The target is ribosome maturation factor RimM from Brucella anthropi: MPRPENPIQLAVIGAAHGTRGEVRVKTFTGDPLAIAEYGLLYDEQGKSYEVLEARPAKTVVVVRFKGINDRNAAEALNGTELFIDRSQLPDDELDEDEFFQTDLIGLLAVDAEGKTYGVVSALFDFGGGDLIELSEKGKRPMLIPFTEAAVPEIDLDKGTLLVEPYAAGLIADDEDERPQNEKKKPKKS

The starting binder is a nanobody, numbered sequentially along its chain: QLQLVESGGGLVQAGGSMRLSCAASRNLNHYLMGWHRQAPGKQRELVAKIALRTTGYADSVKGRFTISRDNTKNTVYLQMNSLKVEDTAVYYCAARTRSSSLYYWGQGTQVTVSS

Here is the predicted structure of the unmutated complex.
């Protein structure tokens, strides 16, 4: 299976949800449901995944993938990182709001402890939310959501963008994937 | 969920100045902010917009109006100088995310410029 040449991580699959093949997915998009709009997603080995259904849950998206029809198949996906190739991004769509691109490109992403995560290299909109791309030489580019939770502060004078690495998905956070918050979710049909 | 409240409008003589404020209920770093206006019998029109620092203006107000923001106060301002009778309108603060066509609007504030 060919691996995407320029992978950009959009999500990570968590635990199975129910008995019919659904999984809980932590997304790195501003609109959690945008994951359904990219076409095929890929894992690190190049296996493809097609989203059939997606619905929001408190901190995750509940997703059903083609061919994943029971809980055992769903649990086998736990921990799978999902990517698109950079070529799947809509490079030729001009954002009317080029104003944000002017202000954000080149800012250094840094957390509260001073760790850096690359520079802002691009902005994207897949119809579901604002994303910023962080690039660092020798490392895979990452998309993070451009939200208050993931990017609480921006300092144009210092040229920095403060990131919260767990909300941005730069560091794995097992509590966001655990069912304790999902036990309180309304069960709606 | 985002709420915007305009203030600072009122009556002013032509040639005068006025500053409008738009107080937001939350942090604005992720919104394109703007001022729009609607004169009687006319369509609402963009007056000025601001991302974090980069600004844009309608031709009719360039050189007279300045949009600015104070992120520590979650507030956007419109400084209006050299006011003309044709600037008479209800002025609305607006916000949208970069990725959404959905605007959040304030209730508006009346600006009346008398000759």
């Amino acid at each position: 299976m060919p691996r995407p040449e320029n992978p950009i991580q959009l999500a990570v699959i968590g635990a199975a949800h129910g008995t019919r093949g659904e999984v809980r997915v932590k997304t790195f998009t501003g609109d959690p449901l945008a994951i359904a709009e990219y076409g095929l997603l890929y894992d690190e080995q190049g296996k493809s995944y097609e989203v059939l259904e997606a619905r929001p849950a408190k901190t995750v998206v509940v997703v059903r993938f083609k061919g994943i029809n029971d809980r055992n198949a769903a649990e086998a996906l736990n921990g799978t990182e999902l990517f698109i190739d950079r070529s799947q991004l809509p490079d030729d769509e001009l954002d009317e709001d080029e104003f944000f691109q002017t202000d954000l490109i080149g800012l250094l992403a840094v957390d509260a402890e001073g760790k850096t995560y690359g520079v802002v290299s691009a902005l994207f909109d897949f119809g579901g939310g604002d994303l910023i791309e962080l690039s660092e030489k020798g490392k895979r580019p990452m998309l993070i959501p451009f939200t208050e939770a993931a990017v609480p502060e921006i300092d144009l004078d210092k040229g920095t963008l403060l990131v919260e690495p767990y909300a941005a998905g730069l560091i794995a956070d097992d509590e966001d994937e655990r069912p304790q918050n999902e036990k309180k979710k309304p069960k709606k049909s | 969920q985002l709420q915007l409240v305009e203030s600072g409008g009122g009556l002013v003589q032509a040639g005068g100045s006025m500053r409008l404020s738009c107080a937001a209920s939350r942090n604005l770093n992720h919104y394109l902010m703007g001022w729009h206006r609607q004169a009687p019998g006319k369509q609402r029109e963009l007056v000025a917009k601001i991302a974090l620092r980069t600004t844009g203006y309608a031709d009719s107000v360039k050189g007279r109006f300045t949009i600015s923001r104070d992120n520590t106060k979650n507030t956007v301002y419109l400084q209006m100088n050299s006011l003309k009778v044709e600037d008479t309108a209800v002025y609305y603060c607006a916000a949208r995310t970069r990725s959404s066509s959905l605007y959040y609007w304030g209730q508006g504030t009346q600006v009346t410029v008398s000759s």

All structures and binding outcomes here came from computation, and none was measured.

The first mutant changed the binder's threonine 54 to serine in CDR2 and serine 100 to glycine in CDR3. Thr54 had rested against target Phe99 and hydrogen-bonded to Asp103, while Ser100 had no lasting contact. Predicted binding was weaker, so the starting design remained the baseline. No reliable bound arrangement emerged to show which change was responsible.

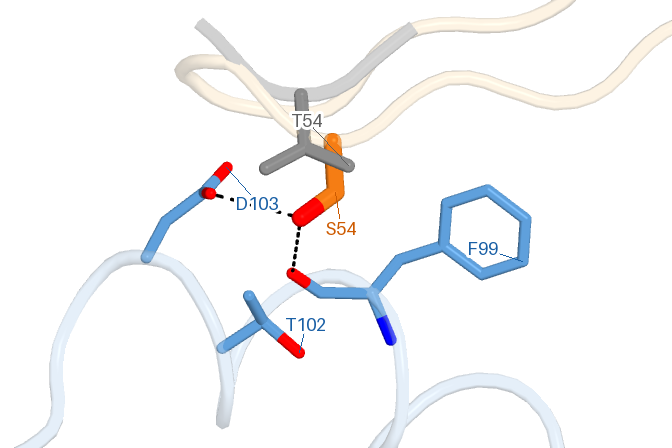
Threonine 54 to serine, with the old side chain gray, the new one orange, and target Phe99, Thr102 and Asp103 blue. Throughout, dashed lines are the polar contacts of just the one model drawn; the description keeps to bonds found in a majority of the models.

The second mutant changed asparagine 29 to isoleucine in CDR1 and serine 99 to arginine in CDR3. Asn29 had touched target Ile154, and Ser99 had lain against target Asp125, Gly129 and Asp130. Predicted binding was about the same, and neither change was kept. Arg99 formed salt bridges with target Glu93 and Asp125 but lost serine's backbone hydrogen bond to Asp130, so gains and losses may have cancelled.

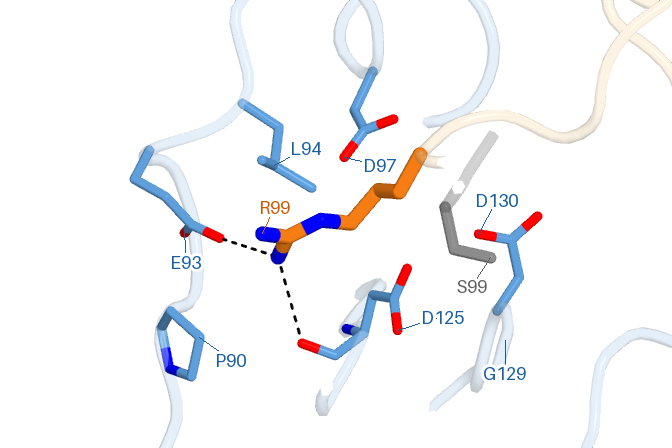
Serine 99 to arginine, near target Glu93, Leu94, Asp125 and Asp130.

Next came histidine 30 to phenylalanine in CDR1 and arginine 53 to glycine in CDR2. His30 had contacted target Phe146, Thr147 and Glu148 and hydrogen-bonded to the nearby backbone. Arg53 had touched target Leu156 and paired with Asp157. The mutant was predicted to stabilize the complex and became the baseline. Phe30 kept the packing without the hydrogen bonds, and Gly53 kept only a backbone hydrogen bond to target Asp103. A nonpolar ring may suit the Phe146 patch, and glycine may ease the CDR2 turn, but their contributions could not be separated.

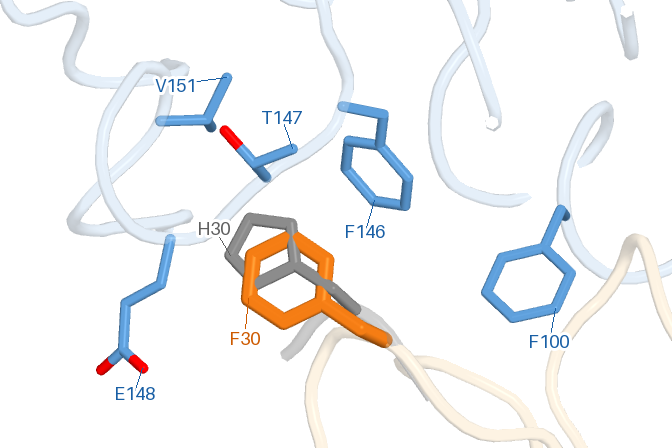
Histidine 30 to phenylalanine, beside target Phe146, Thr147 and Glu148.

The fourth mutant combined leucine 32 to valine in CDR1 with glycine 53 to arginine. Leu32 had leaned on target Glu96 and Phe99, and Gly53 had bonded to target Asp103. The modelled interaction got weaker, and the baseline stood. Val32 met target Phe100, while Arg53 kept the Asp103 bond and added packing and a hydrogen bond at Leu156. These contacts did not readily explain the decline, though confining a long, flexible arginine may have carried a cost.

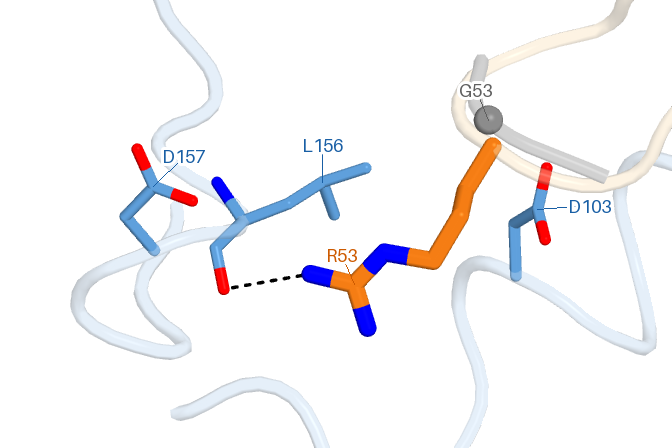
Glycine 53 to arginine, with target Asp103, Leu156 and Asp157.

Glycine 53 to arginine was then paired with threonine 55 to proline, also in CDR2. Gly53 had its backbone bond to target Asp103, whereas Thr55 only grazed target Phe99. This pair was predicted to weaken binding and was dropped. The binder could not be placed with confidence. A second decline with Arg53 hinted that glycine was preferable, although proline could also have distorted the loop.

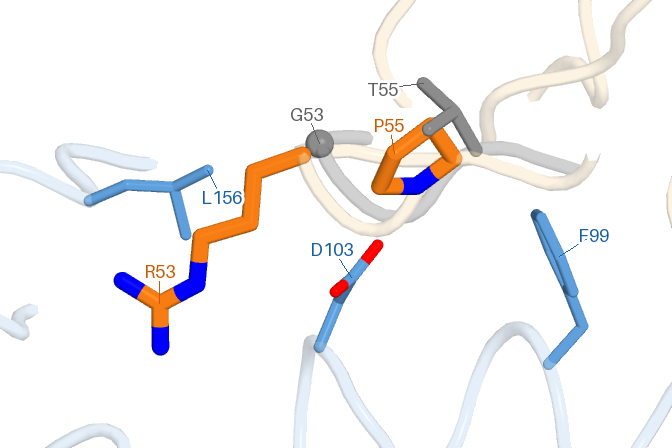
Glycine 53 to arginine and threonine 55 to proline, near target Phe99, Asp103 and Leu156.

The sixth mutant changed leucine 32 to valine and, in CDR3, arginine 98 to phenylalanine and serine 100 to glycine. Arg98 had formed salt bridges with target Asp97 and Asp130 while lying against Phe100 and Leu123. Leu32 had touched target Glu96 and Phe99, and Ser100 had no regular partner. Predicted binding was slightly stronger, and all three changes entered the baseline. The binder shifted, with Val32 meeting target Phe100 and Phe98 settling among target Phe100, Leu104, Leu123 and Phe146. That hydrophobic pocket plausibly suited a ring better than a charge, with the lost salt bridges perhaps limiting the gain, but no change was tested alone.

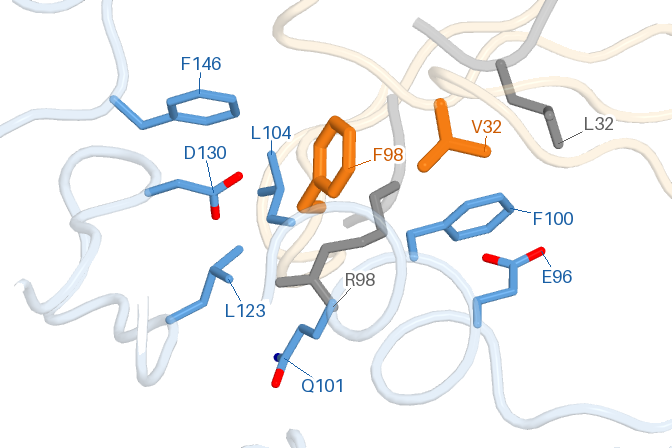
Arginine 98 to phenylalanine and leucine 32 to valine, with target Phe100, Leu104, Leu123 and Phe146.

The seventh mutant carried threonine 54 to serine and, in CDR3, serine 101 to glycine. Thr54 had contacted target Phe99 and Asp103, and Ser101 had hydrogen-bonded to target Asp125. The modelled interaction was essentially unchanged, and the baseline was retained. In a shifted arrangement, Ser54 touched target Phe100 and still bonded to Asp103, probably because serine preserves the hydroxyl. Gly101 only brushed target Asp125.

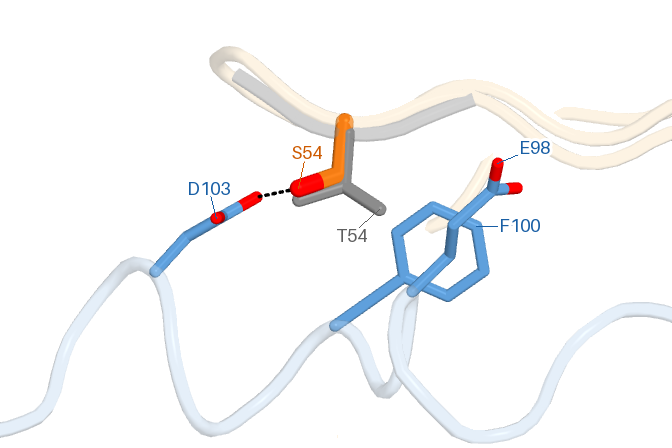
Threonine 54 to serine near target Glu98, Phe100 and Asp103, with the old binder overlaid on the new pose.

Threonine 54 to serine returned alongside leucine 28 to isoleucine in CDR1. Leu28 had made no consistent contact, while Thr54 had engaged target Phe99 and Asp103. Predicted binding stayed level, and neither change was adopted. Ile28 also lacked a steady partner, and Ser54 retained both of threonine's, suggesting that the methyl group mattered little in this background.

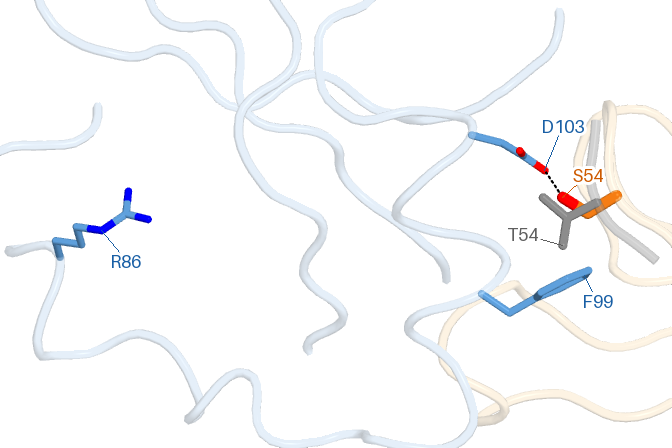
Threonine 54 to serine, with target Arg86, Phe99 and Asp103.

The ninth mutant changed serine 101 to glycine and tyrosine 103 to glutamate, both in CDR3. Ser101 had bonded to target Asp125, and Tyr103 had no persistent contact. The pair was predicted to strengthen binding and was carried forward. Gly101 scarcely reached the target and Glu103 found no stable partner, so their own contacts did not explain the gain. However, the binder shifted, adding backbone hydrogen bonds from Leu52 to target Asp103 and from Phe98 to target Gln101. The benefit may therefore have come indirectly, from how the loops were seated.

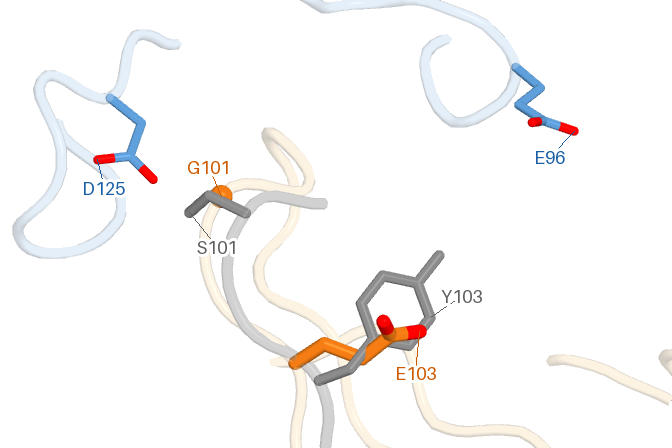
Serine 101 to glycine and tyrosine 103 to glutamate, with target Glu96 and Asp125.

The tenth mutant changed phenylalanine 30 to asparagine, threonine 55 to valine and phenylalanine 98 to tyrosine. Phe30 had covered target Phe146, Thr147, Glu148 and Val151, Thr55 had skimmed target Phe99 and Phe100, and Phe98 had occupied the hydrophobic pocket. Predicted binding was far weaker, and the mutant was discarded. No dependable structure resulted, but losing one ring's packing and burying a hydroxyl on the other were both plausible costs.

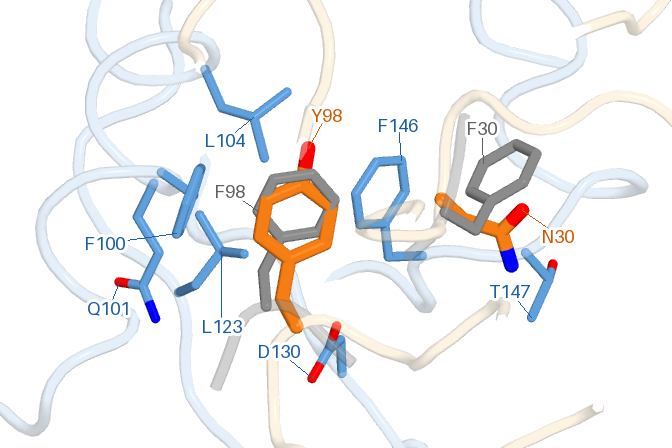
Phenylalanine 98 to tyrosine and phenylalanine 30 to asparagine, with target Phe100, Leu123, Phe146 and Thr147.

Two reversions followed, valine 32 to leucine and glutamate 103 to tyrosine. Val32 had touched target Phe100, and Glu103 had held no steady contact. Together they were predicted to destabilize the complex and were not kept. The binder moved, with Leu32 reaching target Glu96, Phe99 and Phe100, and Tyr103 engaging target Phe28, Gly30, Leu89 and Asp91. Meanwhile, binder Lys49 and Thr54 left target Phe100, and binder Arg96 lost its salt bridge to target Asp97. The new contacts may have displaced more useful ones.

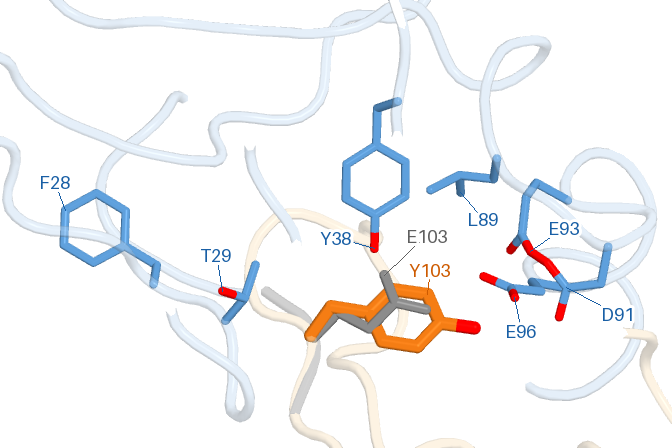
Glutamate 103 to tyrosine near target Phe28, Leu89 and Asp91, with the old binder overlaid on the new pose.

The twelfth mutant changed valine 32 to tyrosine and threonine 55 to proline. Val32 had sat against target Phe100, with Thr55 at the fringe of that ring and target Phe99. The modelled interaction got much weaker, leaving the baseline in place. The binder's position was uncertain, but tyrosine may have crowded Phe100, or proline may have strained CDR2.

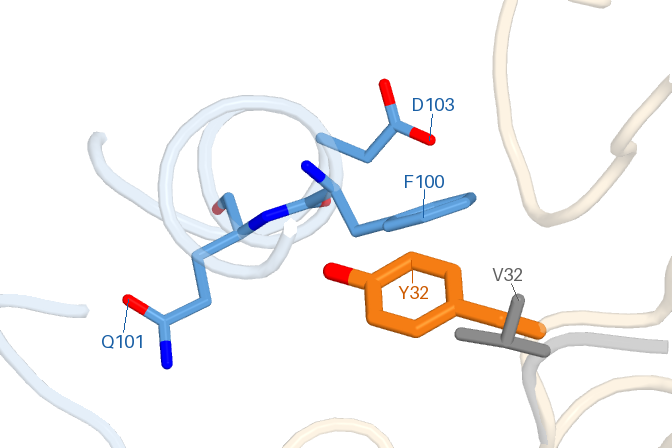
Valine 32 to tyrosine, beside target Phe100, Gln101 and Asp103.

Another mutant joined asparagine 29 to phenylalanine with phenylalanine 98 to tyrosine. Asn29 had touched target Ile154, and Phe98 had filled the pocket by target Leu104 and Leu123. The pair was predicted to destabilize the complex greatly and was set aside. No trustworthy contacts could be assigned. Both Tyr98 mutants had now fared badly, consistent with a pocket that cannot satisfy a hydroxyl, although the bulky Phe29 may also have contributed.

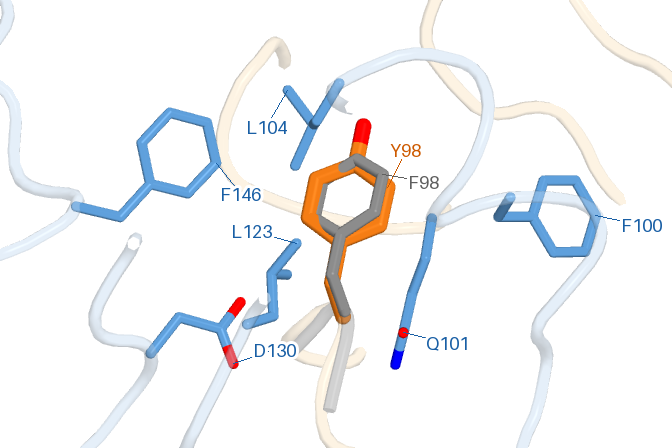
Phenylalanine 98 to tyrosine, among target Phe100, Leu104, Leu123 and Phe146.

The fourteenth mutant changed asparagine 29 to phenylalanine, leucine 52 to lysine in CDR2 and threonine 97 to lysine in CDR3. Asn29 had met target Ile154, Leu52 had nestled among target Asp103, Leu104, Ile154 and Leu156, and Thr97 had lightly touched target Asp125 and Asp130. The changes were predicted to weaken binding sharply, and none was kept. No convincing arrangement emerged. Placing a charge in Leu52's largely nonpolar surroundings was a likely penalty, though the other changes could have shared the blame.

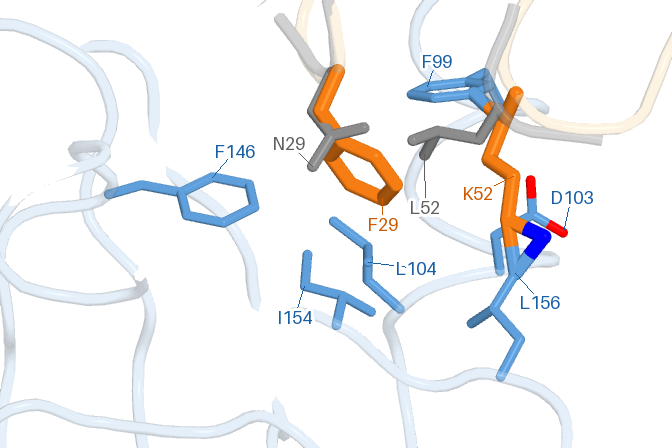
Leucine 52 to lysine and asparagine 29 to phenylalanine near target Leu104, Ile154 and Leu156, with the old binder overlaid on the new pose.

The best design overall was the ninth mutant: QLQLVESGGGLVQAGGSMRLSCAASRNLNFYVMGWHRQAPGKQRELVAKIALGTTGYADSVKGRFTISRDNTKNTVYLQMNSLKVEDTAVYYCAARTFSGGLEYWGQGTQVTVSS

It differed from the start by Phe30, Val32, Gly53, Phe98, Gly100, Gly101 and Glu103. Its predicted binding was far stronger, with moderate confidence in the modelled interface.

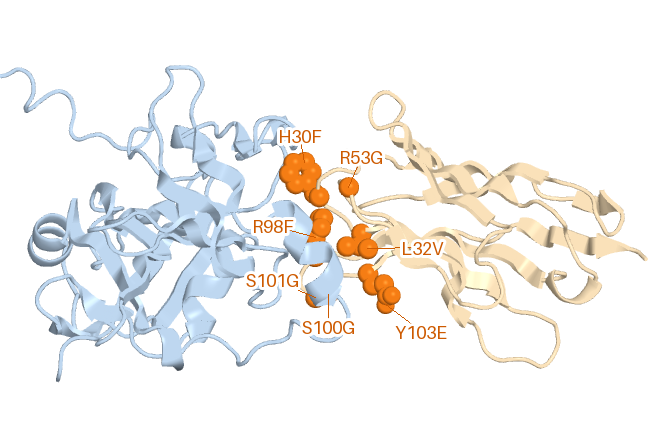
The final complex, with the target pale blue, the binder pale orange and the changed side chains as orange spheres.

The predictions favored three hydrophobic anchors on the binder: Phe98 in the pocket of target Phe100, Leu104, Leu123 and Phe146, Phe30 on the neighboring Phe146 patch, and Leu52 against target Leu104, Ile154 and Leu156. A compact Val32 accompanied them at target Phe100. Polar groups served the acidic surroundings, with the Gly53 backbone and a hydroxyl at position 54 bonding to target Asp103, Ser99 to target Asp125 and Asp130, and Lys49 and Arg96 pairing with target Asp97. Gly101 and Glu103 were favored together despite little direct contact.

Since changes always came in groups, the cautions are tentative. The predictions disfavored binders with more polar residues at the three anchors, large rings at 29 or 32, arginine at 53 or proline at 55, and they did not reliably reward extra contacts.